# Substitutions in a minibinder against a Glaciimonas immobilis Rap1a-domain protein

The target is the Rap1a immunity protein domain-containing protein from Glaciimonas immobilis.

Target sequence: MQLLKFSLAAIFFILMSGESSADGGNIYYSGNNLMRWIGSDDRINASRPTGGDFLDSGTLIGYVTGSSDAFSGYLFCPPSGATVGQLMAVTKKYVSDRPARWNESASDLVIDALKDAFPCAKRK

Starting binder sequence: SKKKEKKLKKLKETIKEMEKTAKEMKKEIRKSIKKNGPDSEETKALIRMYIAFMGYMYYSVVKQLLN

Computed backbone of the complex, before any changes:
């Protein structure tokens, strides 16, 4: 029983490390998954969320905060007062407005959303 | 309550271990940026893996809190 749980965790990382159907590289999730997570996160803020809504919201938060933690100041430059909620809102709007891109990598879309909203000043 | 404090302490320790893994992934991304460039396919693959791991980390924390 416990070995099966460890094996499932190892299988999860194997699947995440190599699985991709996206053009031009490996991806784990797409914009379609982002849209599901966005819908779930909106339900938490509106009314009676399910456990699945919290899991999807958590996944979305992980994508946004992970991107910000690693790449703020390098790929995009949010102002010092930017909150997680603001980064989330920017990301939700960007992805929701672009259904033609929902087949693309979720990570690429999150990074592009933050780049669009918070371009870094040109260094001289 | 003491039961909640113990559960929260164990959860914090779990998060600390996952953050250590995330820190190592960030180091590999920085190495790839220096070696291959920020726009290389090698660097992009590492970035996608790191961001997916951060999604998994938050998913796992929420799942533990729901149980």
């Amino acid at each position: 029983m416990q070995l099966l749980k460890f094996s499932l965790a190892a299988i999860f990382f194997i699947l995440m490390s190599g699985e991709s159907s996206a053009d031009g590289g490996n991806i784990y999730y797409s914009g379609n998954n982002l849209m599901r997570w966005i819908g779930s996160d909106d339900r938490i803020n509106a009314s009676r969320p399910t456990g699945g809504d919290f899991l999807d919201s958590g996944t979305l938060i992980g994508y946004v905060t992970g991107s910000s933690d690693a790449f703020s100041g390098y790929l995009f430059c949010p102002p010092s007062g930017a909150t997680v909620g603001q980064l989330m809102a920017v990301t939700k709007k960007y992805v929701s407005d672009r259904p033609a891109r929902w087949n693309e990598s979720a990570s690429d879309l999150v990074i592009d959303a933050l780049k669009d909203a918070f371009p870094c000043a040109k260094r001289k | 309550s003491k039961k909640k404090e113990k559960k929260l302490k164990k959860l914090k320790e779990t998060i600390k271990e996952m953050e250590k893994t995330a820190k190592e992934m960030k180091k590999e991304i920085r190495k790839s940026i220096k070696k291959n460039g920020p726009d290389s396919e090698e660097t992009k693959a590492l970035i996608r893996m790191y961001i997916a791991f951060m999604g998994y980390m938050y998913y796992s924390v929420v799942k533990q809190l729901l149980n």

All structures and effects on binding described here are a prediction model's estimates, presumably reasonable, and none has been measured.

## The middle of the binder's second helix

The first variant, p.Ile51Phe, replaces a binder isoleucine that rests against the target's Tyr63, Ser107 and Ile111. It is predicted to be a worse binder than the starting sequence, which remains the working design. The phenylalanine keeps those partners and also reaches Ser67, Phe71 and Val110. Touching more of the target evidently does not ensure a better fit, and a rigid ring may sit awkwardly in this pocket.

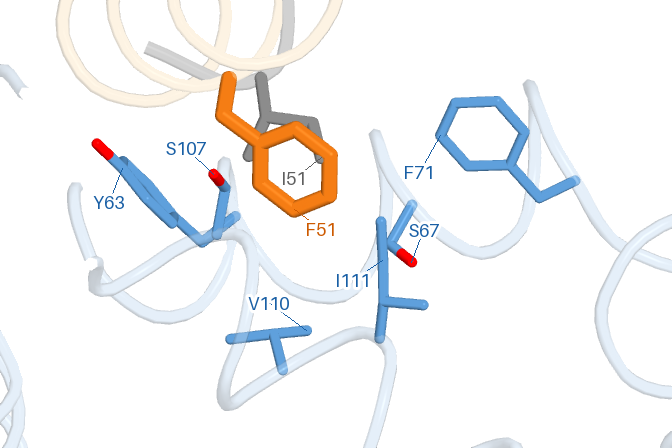
Binder substitution p.Ile51Phe near target Tyr63, Phe71, Ser107 and Ile111, with the old side chain in gray, the new one in orange and target residues in blue. Dashes in these pictures mark polar contacts in a single prediction; the description keeps to bonds found in a majority of the models.

The substitution p.Ala52Ile enlarges a residue lying against target Tyr28. With it included, the binder is expected to underperform the working design by a wide margin. The isoleucine adds a contact with target Leu15, but binder Arg48 and Met49 both lose Tyr28. The branched side chain probably crowds a spot where alanine lets its neighbours come close.

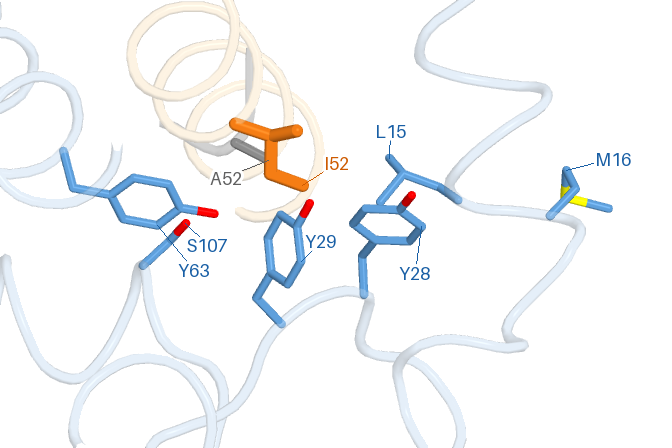
Binder p.Ala52Ile with target Leu15, Met16, Tyr28 and Tyr29.

In p.Tyr50Lys, the outgoing ring covers target Gly66 and Ala70. Per the model, binding moves sharply downward, and the variant cannot be placed on the target with confidence. Glycine and alanine leave a shallow surface that a broad ring can cover, whereas a flexible, charged lysine is probably a poor match for it.

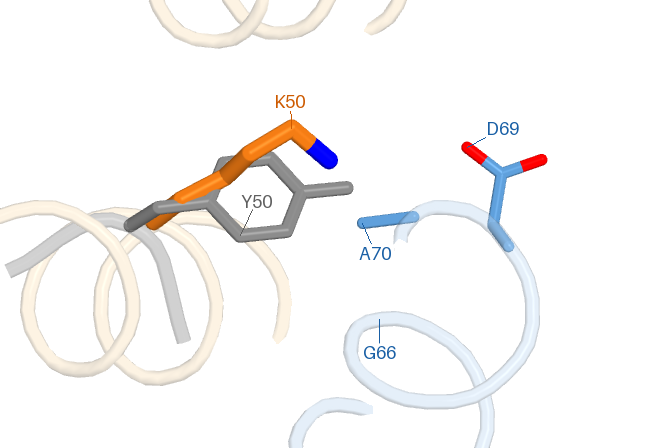
Binder p.Tyr50Lys, laid onto the earlier design's pose, with target Gly66, Asp69 and Ala70.

## Along the target helix from Gly51 to Gly62

The next variant combines p.Tyr58Met with p.Leu66Trp. Binder Tyr58 lies over target Gly58, Ile61 and Gly62, and binder Leu66 meets target Gly51 and Leu55. The pair is a large predicted loss for binding. Methionine keeps the tyrosine's partners, tryptophan trades the leucine's for Phe54, and binder Ile51 gains target Phe71. Either the missing ring at 58 or the added bulk at 66 could be responsible.

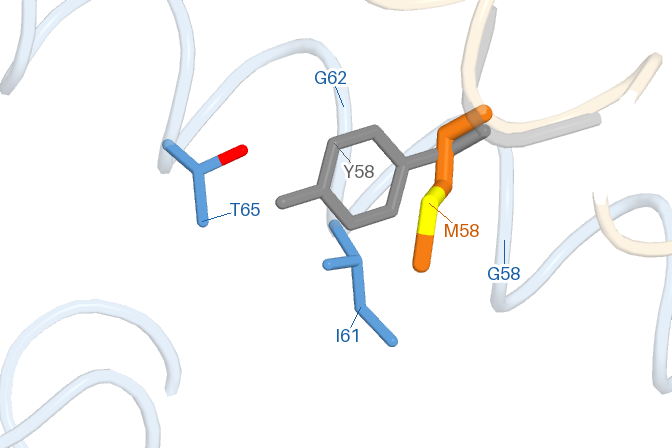
Binder p.Tyr58Met with target Gly58, Ile61, Gly62 and Thr65.

Another pairing, p.Ile51Trp with p.Tyr59Leu, alters the isoleucine beside target Tyr63, Ser107 and Ile111 and the tyrosine that leans on target Leu55. If both are introduced, binding is expected to weaken greatly. The model finds no reliable arrangement for the complex. Overfilling the pocket at 51 would agree with the phenylalanine result, but the smaller residue at 59 may contribute as well.

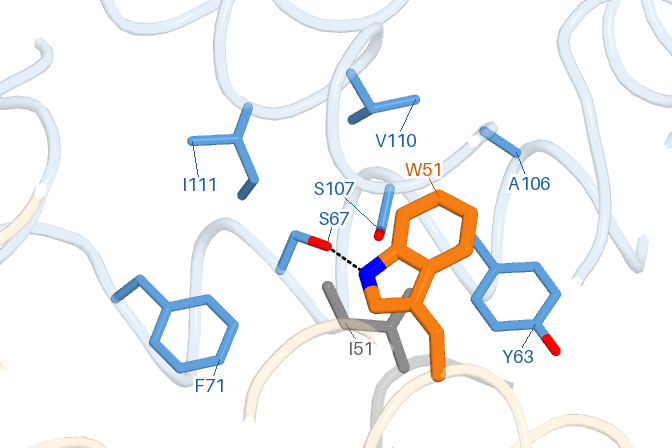
Binder p.Ile51Trp with target Tyr63, Ser67, Phe71, Val110 and Ile111.

The substitution p.Tyr58Phe removes only the hydroxyl from the ring over target Gly58, Ile61 and Gly62. This variant is predicted to be a better binder and becomes the working design. Its partners are unchanged, so the contacts alone do not explain the gain. Plausibly the ring suits the flat patch left by the glycines, while the hydroxyl has to shed water and gets little in return.

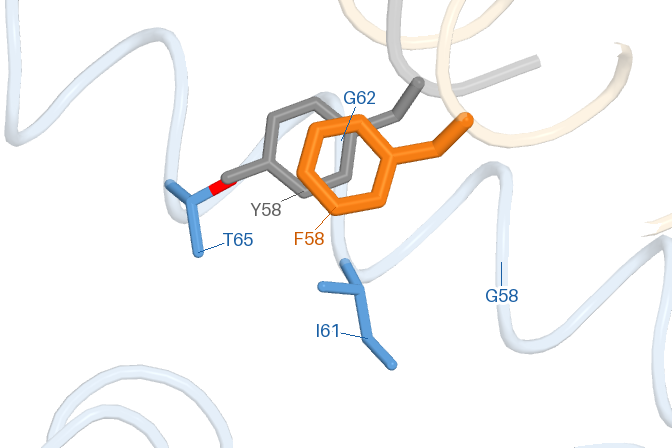
Binder p.Tyr58Phe with target Gly58, Ile61, Gly62 and Thr65.

At the adjacent position, p.Tyr59Ala removes the ring that leans on target Leu55. A binder carrying it is expected to fall far short of the working design. Alanine only grazes target Leu55, Gly58 and Thr59, and a new contact between binder Arg48 and target Asn26 does not compensate. A methyl group is probably too short to cover the leucine.

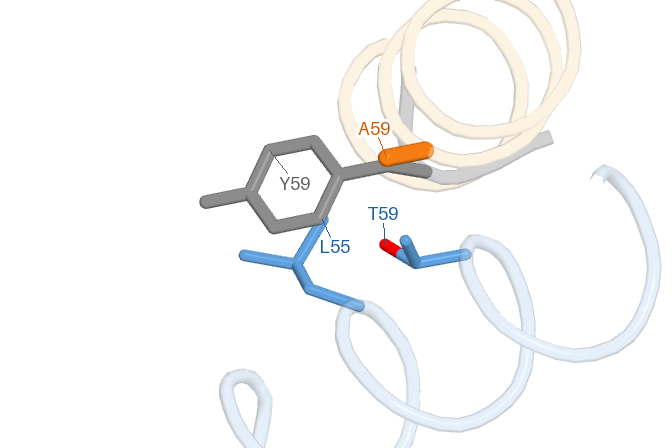
Binder p.Tyr59Ala with target Leu55 and Thr59.

The same p.Tyr59Ala, again removing the ring from target Leu55, is next combined with p.Ser40Ala, at a binder loop residue that has no lasting contact with the target. Modelled binding moves downward relative to the working design, though less steeply than with p.Tyr59Ala alone. Ala59 again only brushes the surface, and Ala40 makes no stable contact. The contacts do not explain the milder loss.

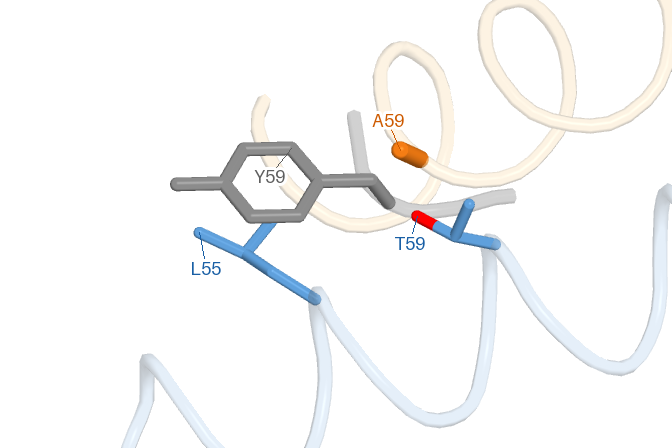
Binder p.Tyr59Ala, from the variant that also carries p.Ser40Ala, with target Leu55 and Thr59.

## Charged pairs and hydrophobic neighbours

The substitution p.Arg48Glu reverses the charge of a residue that forms a salt bridge with target Asp108. It is a severe loss for predicted binding, leaving the binder's position on the target uncertain. Glutamate would put a negative charge beside the aspartate, probably turning attraction into repulsion.

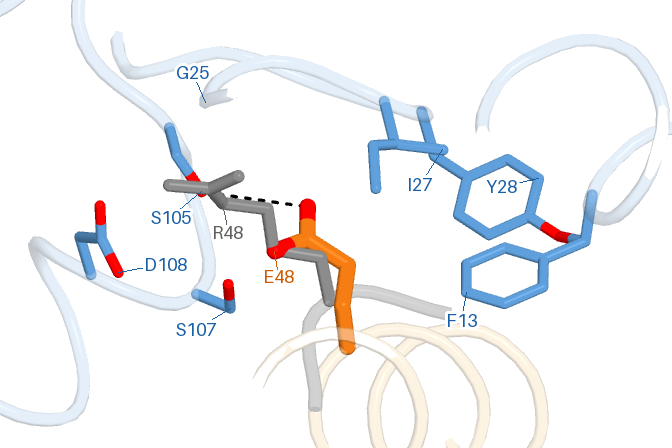
Binder p.Arg48Glu with target Ile27, Tyr28, Ser107 and Asp108.

Two side chains shrink together in p.Ile51Val and p.Tyr59Val. In the working design, Ile51 touches target Tyr63, Ser67, Ser107 and Ile111, and Tyr59 touches target Leu55. With both introduced, binding is predicted to weaken greatly, and no trustworthy docked structure emerges. Since shortening residue 59 is costly by itself, this variant cannot show whether valine is tolerated at 51.

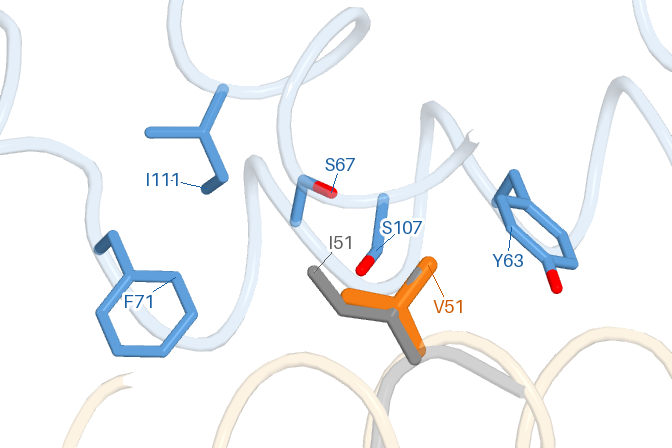
Binder p.Ile51Val, laid onto the earlier design's pose, with target Tyr63, Ser67, Phe71, Ser107 and Ile111.

The substitutions p.Lys26Arg and p.Val62Phe involve both binder helices. Lys26 forms a salt bridge with target Asp69 and touches Ala70, while Val62 sits against target Phe54 and Leu55. The variant is predicted to be a much worse binder than the working design. Arginine keeps Ala70 but loses the salt bridge despite its positive charge. Phenylalanine keeps target Phe54 and gives up Leu55 for Gly58 and Ile61. The lost ion pair, the bulkier residue or both may account for the drop.

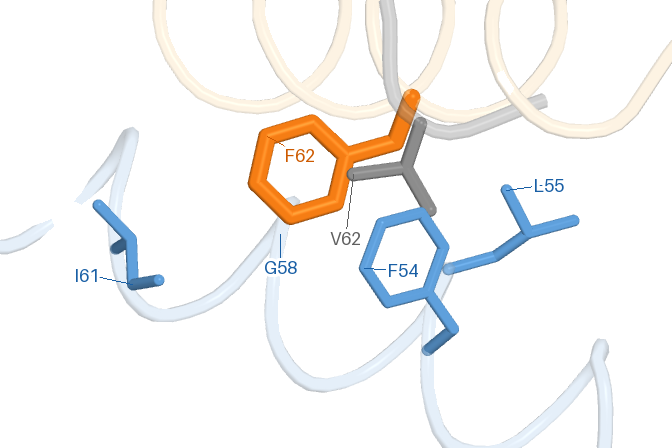
Binder p.Val62Phe with target Phe54, Leu55, Gly58 and Ile61.

The next variant joins p.Glu24Asp, at a residue with no persistent target contact, to p.Val62Thr, at the valine beside target Phe54 and Leu55. As long as both are included, the binder is expected to underperform the working design. Threonine keeps the valine's partners, and Asp24 remains unengaged. A hydroxyl between nonpolar side chains is a likely cost, though aspartate is also less favorable in a helix than glutamate.

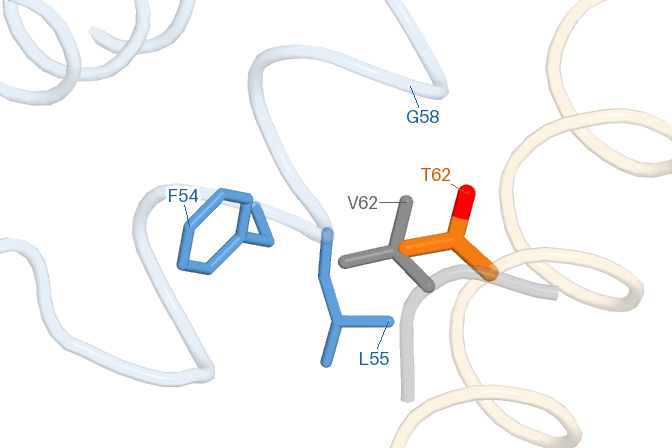
Binder p.Val62Thr with target Phe54, Leu55 and Gly58.

## The flanks of the interface

The substitutions p.Thr14Glu and p.Ser60Tyr change one residue on each binder helix, neither in regular contact with the target. Per the model, binding moves upward, and both are carried into the working design. Glu14 and Tyr60 each reach target Leu8. The longer side chains probably extend the interface along the target's N-terminal helix, with the tyrosine ring and the glutamate's methylene groups offering nonpolar surface. Neither substitution can be credited separately.

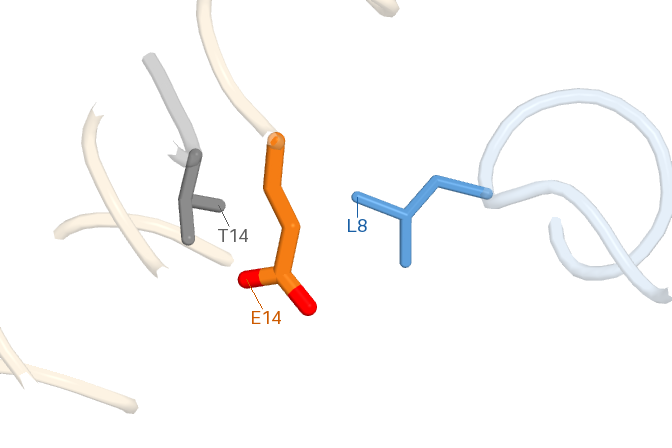
Binder p.Thr14Glu with target Leu8.

In the variant with p.Tyr56Glu and p.Lys63Ile, the outgoing tyrosine contacts target Phe12 and the outgoing lysine contacts target Leu55. The combination is a large computed loss for binding. Isoleucine retains Leu55, but glutamate leaves Phe12 and only skims target Tyr29. Binder Glu14 and Met18 lose target Leu8, and Arg48 loses target Ile27, although Tyr50 gains target Phe71. Replacing an aromatic contact with a charge is the likelier cause, but its effect is not isolated.

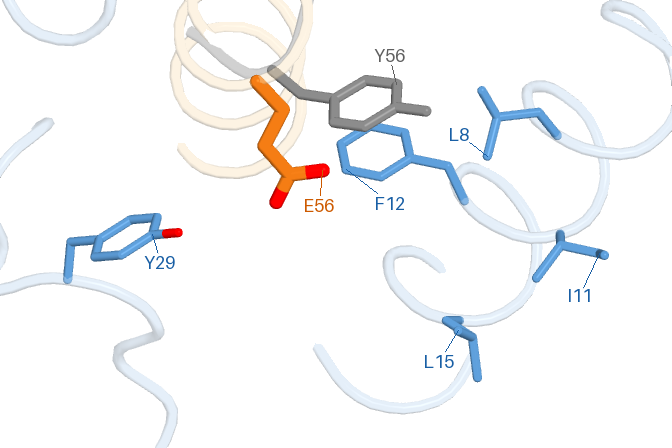
Binder p.Tyr56Glu with target Leu8, Ile11, Phe12, Leu15 and Tyr29.

The substitution p.Phe53Leu replaces a ring set against target Ala9 and Phe12. If it is introduced, binding is expected to weaken. Leucine touches target Phe13 instead. Binder Glu14 loses target Leu8, Thr21 loses target Ala9, and Tyr50 loses its hydrogen bond to the backbone of target Gly66. The ring may help hold the target's N-terminal helix in place against the binder.

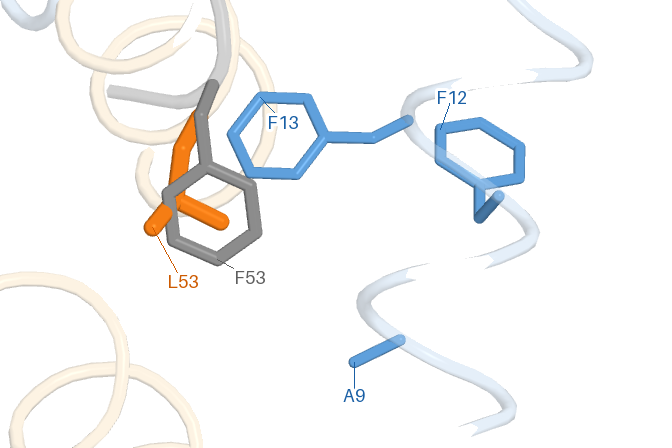
Binder p.Phe53Leu with target Ala9, Phe12 and Phe13.

## The central face and its surroundings

With p.Phe58Leu, an aliphatic side chain replaces the ring over target Gly58, Ile61 and Gly62. The variant is predicted to be a far worse binder than the working design. Leucine keeps the glycines but misses Ile61, and binder Glu14, Met18 and Thr21 lose their contacts with target Leu8 and Ala9. Taken with the tyrosine and methionine variants, this suggests that the patch needs a flat ring as well as nonpolar character.

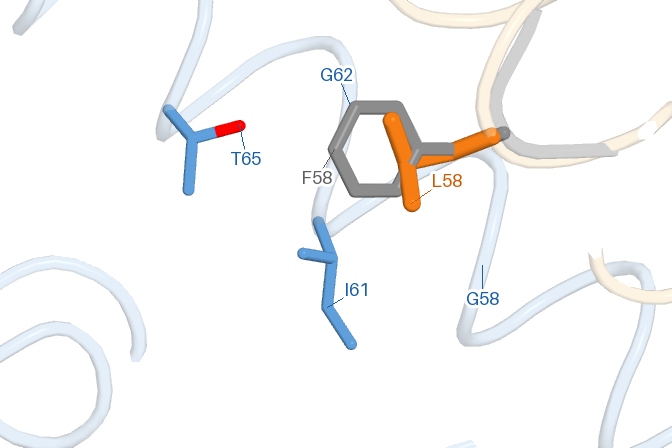
Binder p.Phe58Leu with target Gly58, Ile61, Gly62 and Thr65.

The pair p.Met49Ala and p.Tyr59Ala trims a methionine touching target Phe13 and Tyr28 and the tyrosine on target Leu55. With both included, the binder is expected to trail the working design by a long way. Ala49 keeps only Tyr28, Ala59 makes just glancing contact, and binder Glu14, Met18 and Thr21 again separate from target Leu8 and Ala9. Because p.Tyr59Ala alone gives a large predicted loss, the methionine's contribution remains unresolved.

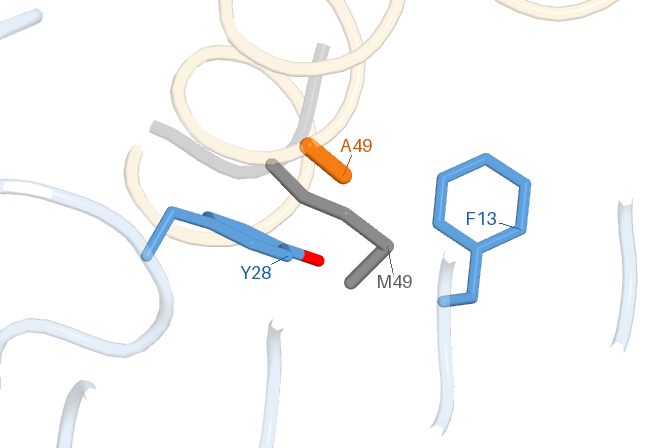
Binder p.Met49Ala with target Phe13 and Tyr28.

The substitution p.Arg30Glu reverses a charge on the binder's first helix, at a residue with no sustained target contact. Modelled binding moves steeply downward. Glutamate makes no stable contact either, yet binder Tyr50 loses its hydrogen bond to target Gly66 and Ile51 loses target Ser67. Direct contacts do not explain this, and an indirect effect on the binder's shape or electrostatics is only a possibility.

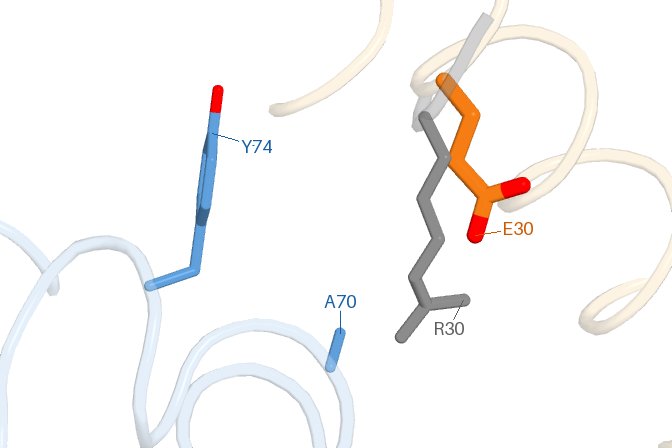
Binder p.Arg30Glu with target Ala70 and Tyr74.

In the variant with p.Lys35Glu and p.Ile51Leu, the outgoing lysine has no regular target partner, while the isoleucine touches target Tyr63, Ser67, Ser107 and Ile111. The pair is predicted to be about binding-neutral and is not carried forward. Leucine keeps all of those partners and adds target Gly66, and Glu35 remains unengaged. The pocket seems to accept an aliphatic residue of the same size, unless the two substitutions offset each other.

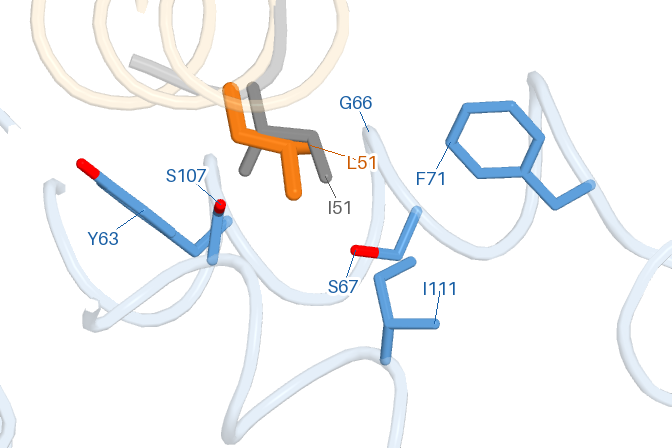
Binder p.Ile51Leu with target Tyr63, Gly66, Ser67, Phe71, Ser107 and Ile111.

## The complex as a whole

The best design overall carries p.Thr14Glu, p.Tyr58Phe and p.Ser60Tyr. It is predicted to bind far better than the starting design, and its interface is modelled with confidence.

Final binder sequence: SKKKEKKLKKLKEEIKEMEKTAKEMKKEIRKSIKKNGPDSEETKALIRMYIAFMGYMFYYVVKQLLN

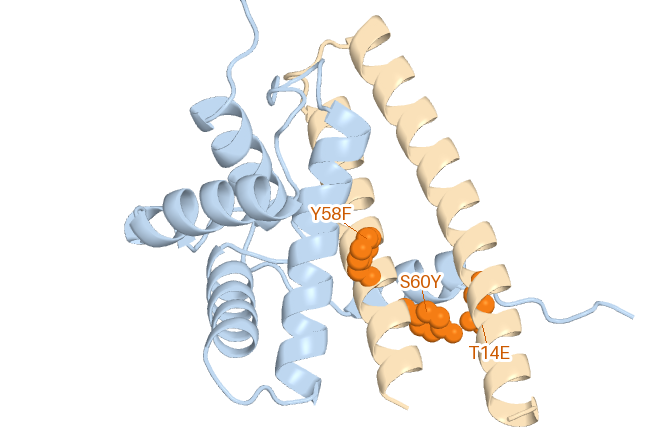
The whole final complex, with the target in pale blue, the binder in pale orange and the side chains that differ from the start as orange spheres.

## What the target wants from a binder

The predictions favor a largely hydrophobic helical face, with aromatic rings over the target's small residues. Binder position 58 does best with phenylalanine over target Gly58, Ile61 and Gly62. Tyrosine suits position 50, where it covers target Gly66 and Ala70 and forms a backbone hydrogen bond. Rings are also favored at 59 against target Leu55, at 53 against Ala9 and Phe12, and probably at 56 against Phe12. Together, Glu14 and Tyr60 usefully extend the interface to target Leu8.

Between the rings, the model prefers modest side chains: alanine at 52, isoleucine or perhaps leucine at 51 and, on evidence from paired substitutions only, valine at 62. It favors arginine at 48 opposite target Asp108, and Lys26 appears worth keeping opposite Asp69.

The predictions argue against added bulk at 51 or 52, shrinking the rings or replacing them with charged residues, and reversing the charge at 48. They also disfavor reversing it at 30, so a residue without direct contacts is not necessarily free to change.